A minibinder against the N-terminal domain of a thiamine pyrophosphate enzyme

The surface covered by this 80-residue minibinder consisted of two helical stretches, the loops following them and a little of one strand, with nonpolar residues flanked by charged ones. It belonged to a thiamine pyrophosphate (TPP) enzyme from Betaproteobacteria, a protein containing an N-terminal TPP-binding domain. All structures here were modeled, and every effect on binding is a prediction rather than a measurement.

Target sequence: MDIARYSISATCAAAALQRNRVDHVVTVPDWVQLALHDRLNKGVDGIAVISCSNENQVVTVAAGLTIGGKRPLVMMQNQGLYNCFNTLRAISLDARIPMVFMVGQFGREFENIGRPAIQSRRTMVRIAEPFLRAVDVPFYCLDMEADMAKMDVAFEQAEAERTAVVLLVSAPMAWR

Starting binder sequence: MTLFPIEPLGPNVSVNIGLEVYIKGGREYLDATLALVHDDGETIEVEAETVTFDFDDEDVDLNLFDDAIAYRDRFIAAAR

Predicted structure:
């Protein structure tokens, strides 16, 4: 299998952040998105990185920035999304603060990349999409570089609907 | 609660914001804290004000985002 088909480049992702006028990335470590983390830590014009100690803090910091007139993107892994959901519910579903999440599908077995995530043998991968559907959080899968255009849709939708929108990163990002 | 800068007012002066969601007495709240922060590298002075939104208040608009923005605007205007 050619995993390179499914690995989105850090260059493509950083460009998407800039065209969406993202000024902050609020984050905890994400091994799926490690190449993008490295690019951001080396500097991307107009984007400050805020590293938090846990995913609940990520959500509240991003919410404060949004209220403050800034335009953050939240980055974490799938288990982090599950860990912070009650905070996400309060902030985005109840308080109606728009927020875009970029969530790595950590632990996804190599054989599942390019196939439906529901067929993964790993619970943390398998449950992401059903979970988001069950709680009425819109999501898009980022399976290939062309899918990075879905970030544009996510920001428009989050703002128009006053809600959270999740972008699921399917495979480890490329260091190019 | 962590306070992050959202509006610079001078070389050592900014407006910062922090949010906290919590349960107290069986009700759910969101605190929005706006702070005027003076930080000259030797001392930090903070003048903060917190507005509390009650998720369970029947009279409160469920779109708390607009209310929080209005509060932010008043705080920044007063700080300038």
């Amino acid at each position: 299998m050619d995993i390179a088909r499914y690995s989105i480049s850090a260059t493509c992702a950083a460009a998407a952040l800039q065209r969406n006028r993202v000024d902050h990335v609020v984050t905890v470590p994400d091994w799926v998105q490690l190449a993008l983390h490295d690019r951001l830590n080396k500097g991307v014009d107009g984007i400050a990185v805020i590293s938090c100690s846990n995913e609940n803090q990520v959500v509240t910091v991003a919410a404060g920035l949004t209220i403050g007139g800034k335009r953050p993107l939240v980055m974490m892994q799938n288990q982090g999304l599950y860990n912070c959901f009650n905070t996400l519910r309060a902030i985005s579903l109840d308080a109606r603060i728009p927020m875009v999440f970029m969530v790595g599908q950590f632990g996804r077995e190599f054989e599942n990349i390019g196939r439906p995530a529901i067929q993964s043998r790993r619970t943390m991968v398998r449950i992401a999409e059903p979970f988001l559907r069950a709680v009425d959080v819109p999501f898009y899968c980022l399976d290939m570089e062309a899918d990075m255009a879905k970030m544009d849709v996510a920001f428009e939708q989050a703002e128009a609907e006053r809600t959270a929108v999740v972008l699921l990163v399917s495979a480890p990002m490329a260091w190019r | 609660m962590t306070l992050f800068p959202i509006e610079p007012l001078g070389p050592n002066v900014s407006v910062n914001i922090g949010l906290e969601v919590y349960i107290k007495g069986g009700r759910e709240y969101l605190d929005a804290t706006l702070a005027l922060v003076h930080d000259d590298g030797e001392t930090i002075e903070v003048e903060a004000e917190t507005v509390t939104f009650d998720f369970d208040d029947e009279d409160v608009d469920l779109n708390l985002f607009d209310d929080a923005i209005a509060y932010r605007d008043r705080f920044i205007a007063a700080a300038r």

In the starting design, the first baseline, binder strand residues F4, I6, I17 and L19 lay along the target helix spanning Q57 to G68. Binder V21 and F55 covered the stretch from target A90 to A95, while the binder's first helix touched both regions. Salt bridges joined binder E28 to target R89 and binder D66 to target R162.

The first step combined L64->F and F65->I in the binder's helix and ranked far worse. L64 had rested on target A95, while F65 had lain among target T66, I67, I97, P98 and R162 and shared a backbone hydrogen bond with A95. The variant could not be placed reliably. Losing so well-surrounded a ring was a plausible cause, although the edits were not separated.

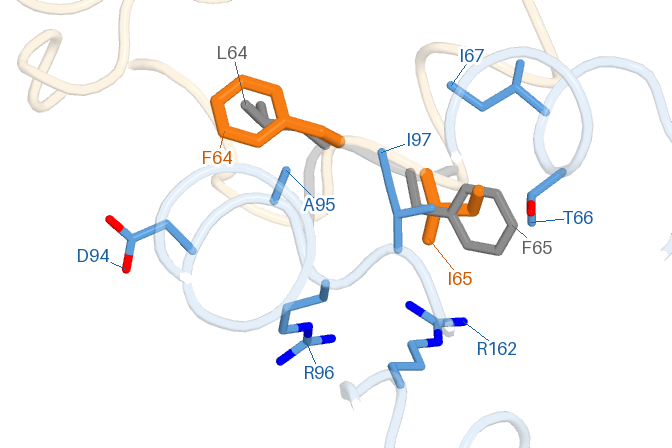
Binder edits L64->F and F65->I near target T66, I67, A95, I97 and R162, with old side chains gray, new ones orange and target residues blue. These views use one predicted model apiece and draw its polar contacts as dashes; a bond that most other predictions lack is treated as absent in the text.

With L64->Y alone, predicted affinity fell sharply. Leucine had met the methyl group of target A95, and tyrosine left no dependable binding geometry. Since F65 was retained, this suggested that an aromatic ring at binder position 64 was itself hard to accommodate.

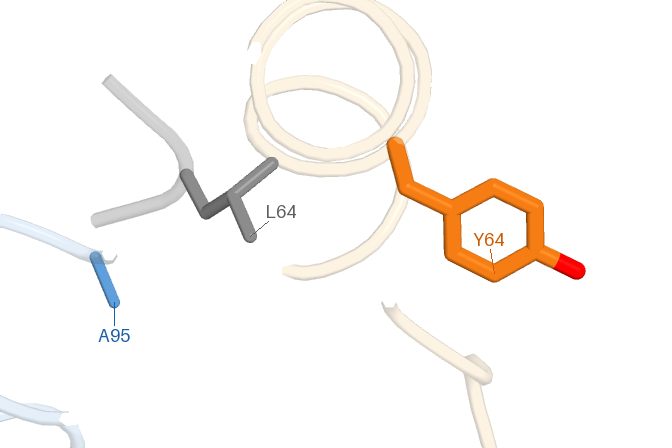
Binder L64->Y beside target A95, overlaid on the baseline pose.

The edit I6->L, in the binder's first strand, ranked far worse. Isoleucine had lain against target G68 and made a backbone hydrogen bond to target K70, whereas the leucine variant had no convincing placement. The two side chains are isomers, so shape probably mattered: isoleucine branches at its beta carbon, which suits a strand.

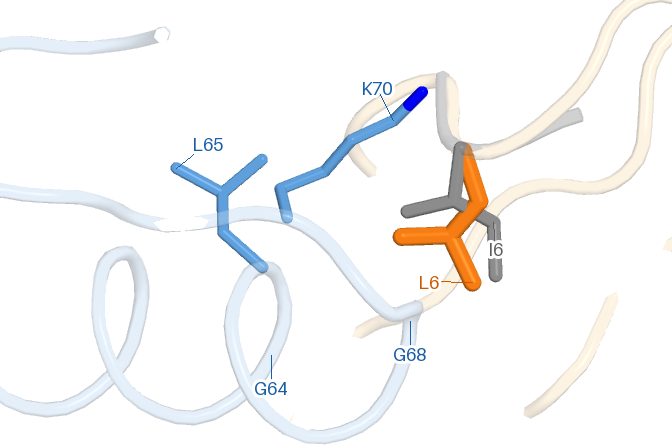
Binder I6->L with target G64, L65, G68 and K70.

In the same strand, F4->L lowered predicted affinity greatly. The ring had covered target I50 and V61, and with leucine the arrangement of the complex became uncertain. Hydrophobic character alone was apparently insufficient here.

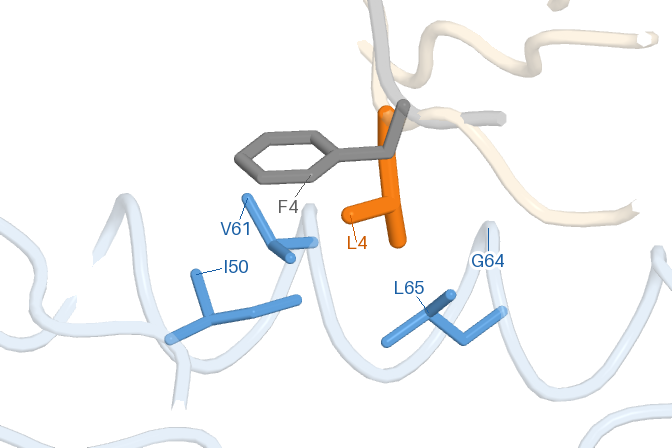
Binder F4->L near target I50, V61, G64 and L65, overlaid on the baseline pose.

A step to N63->D in the binder's helix ranked far below the baseline. Asparagine had made no lasting contact with the target, and the variant gave no trustworthy complex, so the contacts did not explain the loss.

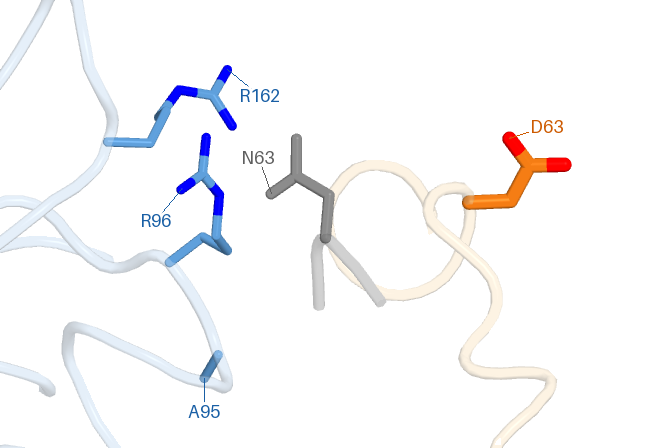
Binder N63->D near target A95, R96 and R162, overlaid on the baseline pose.

Predicted affinity fell steeply with D66->Y, further along that helix. Aspartate had paired with target R162, and the tyrosine variant found no clear position. A neutral phenol cannot form that salt bridge, which likely accounted for the fall.

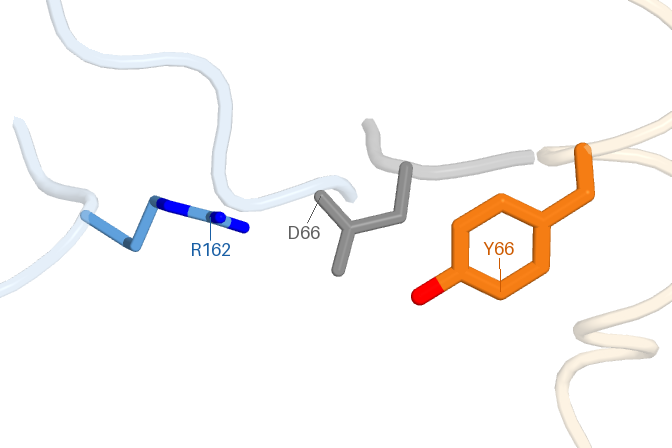
Binder D66->Y beside target R162, overlaid on the baseline pose.

The helix edit L62->E also ranked far worse. Leucine had only grazed target D94 and R96, and no reliable complex emerged with glutamate. Repulsion from D94 or disturbance of the binder's own packing was possible, but such faint contacts settled little.

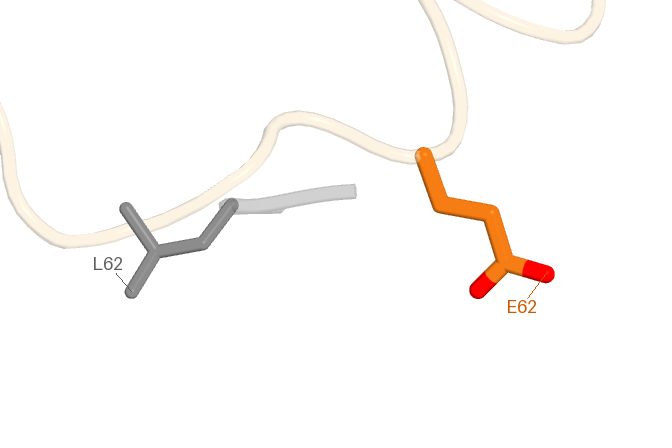
Binder L62->E overlaid on the baseline pose, with no target residue near enough to draw.

Pairing L19->F in the second strand with A68->V in the helix brought a large fall in predicted affinity. Binder L19 had touched target A63, G64 and I67, and binder A68 had also met I67. The variant's placement was unresolved. Both edits added bulk against the same target helix, suggesting crowding, though neither could be blamed individually.

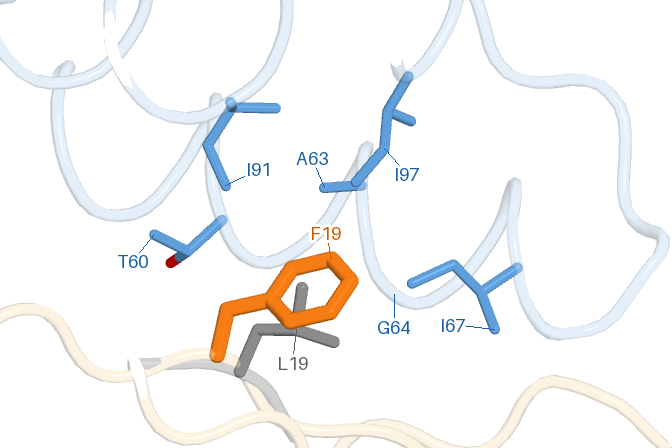
Binder L19->F near target T60, A63, G64 and I67, overlaid on the baseline pose.

Together, E28->W in the third strand and N63->D ranked far worse. Binder E28 had bridged to target R89 while lying near the like charge of target D94; tryptophan instead leaned on target N86. Binder D63 formed salt bridges with target R96 and R162, but binder T2 lost its hydrogen bond to target Q57, and binder V21 left target A90. The new ion pairs evidently did not compensate. Because N63->D had also fared badly alone, the cost of tryptophan remained unclear.

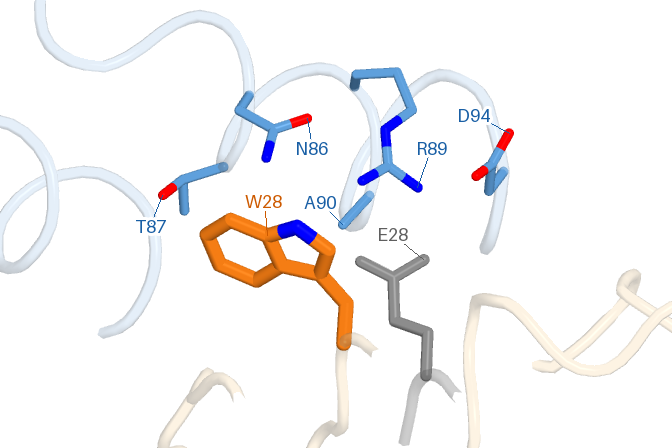
Binder E28->W with target N86, T87, R89, A90 and D94.

Combining L19->V with the loop edit F55->L raised predicted affinity greatly, and both entered the baseline. Valine kept target A63 and G64 but gave up I67, while leucine kept target A95 but gave up A90 and D94. Binder V21 and R72 also lost their packing against target A90 and I67, respectively. The gain thus came despite lost contacts. Smaller side chains may have let the binder settle with less strain, but the credit belonged to the pair.

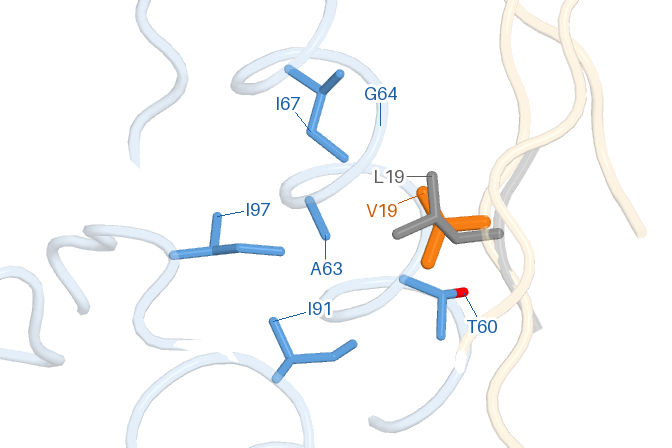
Binder L19->V among target T60, A63, G64, I67, I91 and I97.

From this baseline, V19->Y ranked far worse. Valine had faced target A63 and G64, whereas tyrosine met target F110 with the binder in a different pose. Alanine and glycine leave a helix surface shallow, and a large ring probably could not fit between it and the binder's strand, consistent with the earlier step containing L19->F.

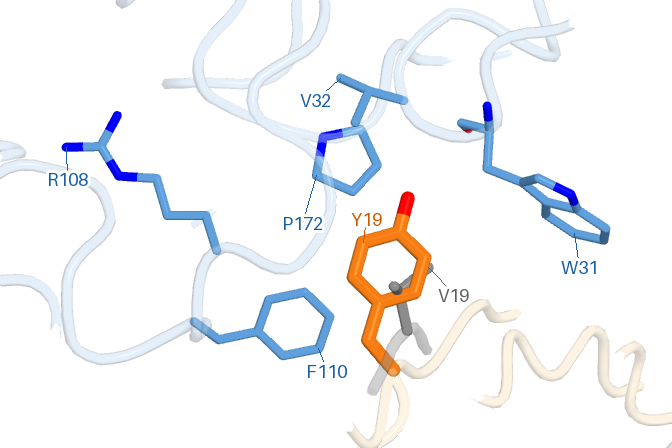
Binder V19->Y near target W31, V32, R108, F110 and P172, with the baseline binder overlaid on the variant's pose.

After I6->H, predicted affinity dropped markedly. In this baseline isoleucine had contacted target G68 and K70 and kept its backbone hydrogen bond to K70; histidine merely brushed that lysine. Binder V21 regained target A90, but binder V19 lost target G64. A flat, polar ring seemed a poor substitute for the branched hydrocarbon.

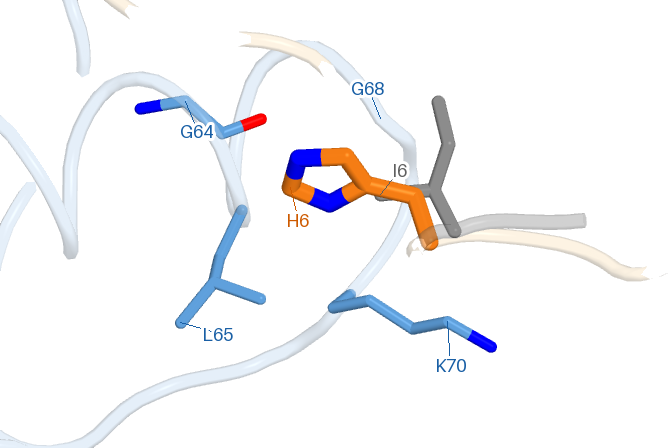
Binder I6->H with target G64, L65, G68 and K70.

The step joining L55->F to the helix edit R72->H ranked far worse. Binder L55 had touched target A95, and binder R72 had lain over target G68 while hydrogen bonding to the backbone of target I67. No credible arrangement was obtained for the variant. Histidine may have been too short for that bond, or the restored ring may have crowded the interface.

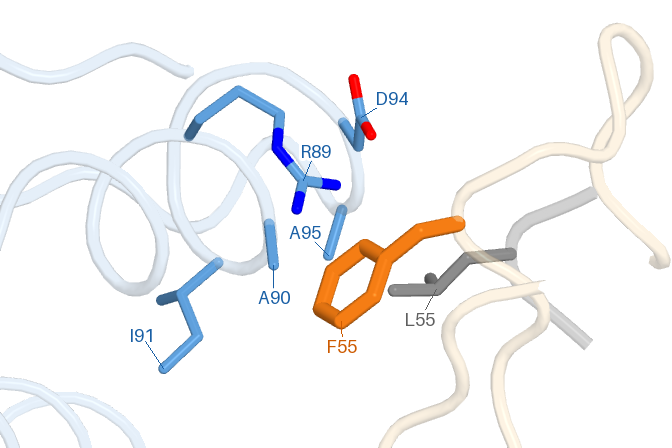
Binder L55->F near target A90, I91, D94 and A95, overlaid on the baseline pose.

With F4->V, predicted affinity rose, and the edit was carried forward. Valine retained target I50 and exchanged target V61 for L65. Binder T2 took up contact with V61, while binder V19 lost target G64. Since leucine had fared badly here, smaller size alone was an unlikely explanation. Beta branching may have suited the strand, although the two edits were made on different baselines.

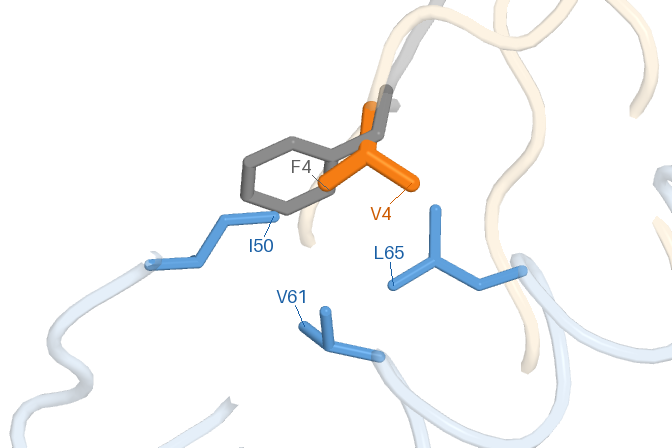
Binder F4->V with target I50, V61 and L65.

The edit D61->R in the binder's helix ranked better and joined the baseline. Aspartate had rested against target R96, whereas arginine lay against target D94. Binder L62 gained a backbone hydrogen bond to R96, and binder V4 lost target I50. The new bond may have helped, as may a positive charge beside the acidic D94, although no salt bridge appeared there.

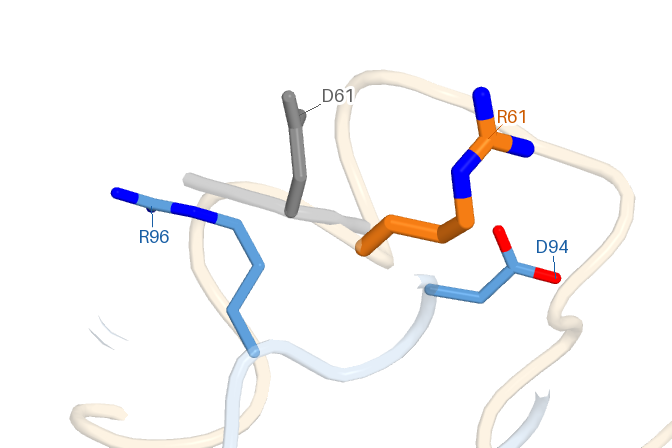
Binder D61->R with target D94 and R96.

On making I6->Y, predicted affinity fell a long way. Tyrosine held no stable contact, forfeiting isoleucine's packing against target G68 and K70 and the backbone hydrogen bond. Binder V4 now touched K70, while binder T2 lost its bond to target Q57 and binder L64 lost target I97. The large ring appeared to have displaced the strand.

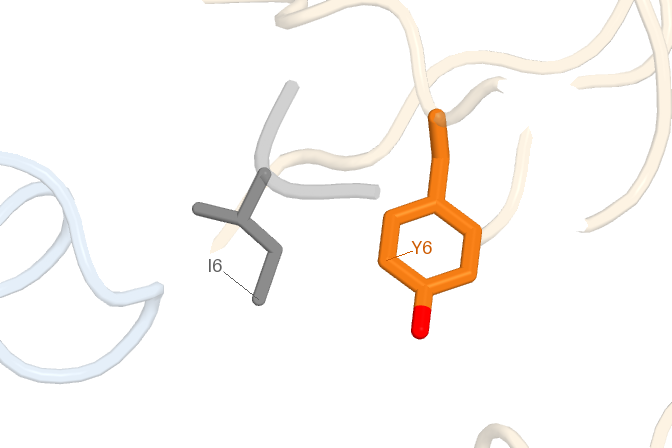
Binder I6->Y with the baseline binder overlaid on the variant's pose and no target residue near enough to draw.

The best design overall carried F4->V, L19->V, F55->L and D61->R. It ranked far better than the start, and its interface was modeled with confidence.

Final binder sequence: MTLVPIEPLGPNVSVNIGVEVYIKGGREYLDATLALVHDDGETIEVEAETVTFDLDDEDVRLNLFDDAIAYRDRFIAAAR

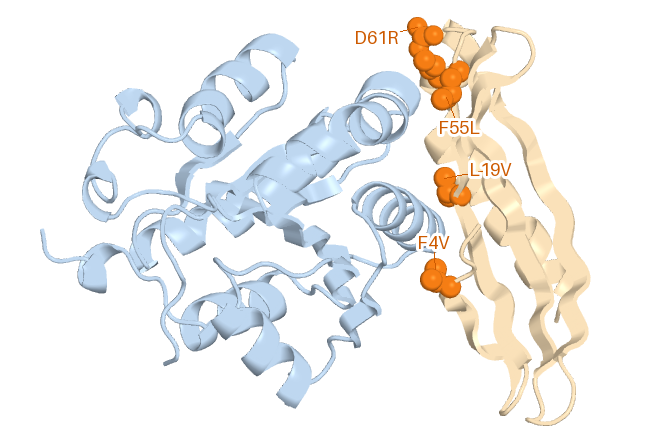
The final complex, with the target pale blue, the binder pale orange and side chains that differ from the start as orange spheres.

For this target, the predictions favored compact, beta-branched side chains on the binder's strands: V4 against target L65, I6 against target G68 and K70, and V19 against target T60 and A63, the last introduced together with L55 against target A95. Binder I17 and V21 extended this nonpolar face but were never varied. In the binder's helix, the favored design kept L64 against target A95 and I97, and aromatic F65 among target T66, I67, I97 and P98. Around these, it placed binder R61 beside target D94, paired binder E28 and D66 with target R89 and R162, and hydrogen bonded binder T2 and R72 to target Q57 and the I67 backbone. The predictions disfavored rings at binder positions 6, 19 and 64, leucine at 4 or 6, acidic residues at 62 or 63, and tyrosine in place of the aspartate at 66.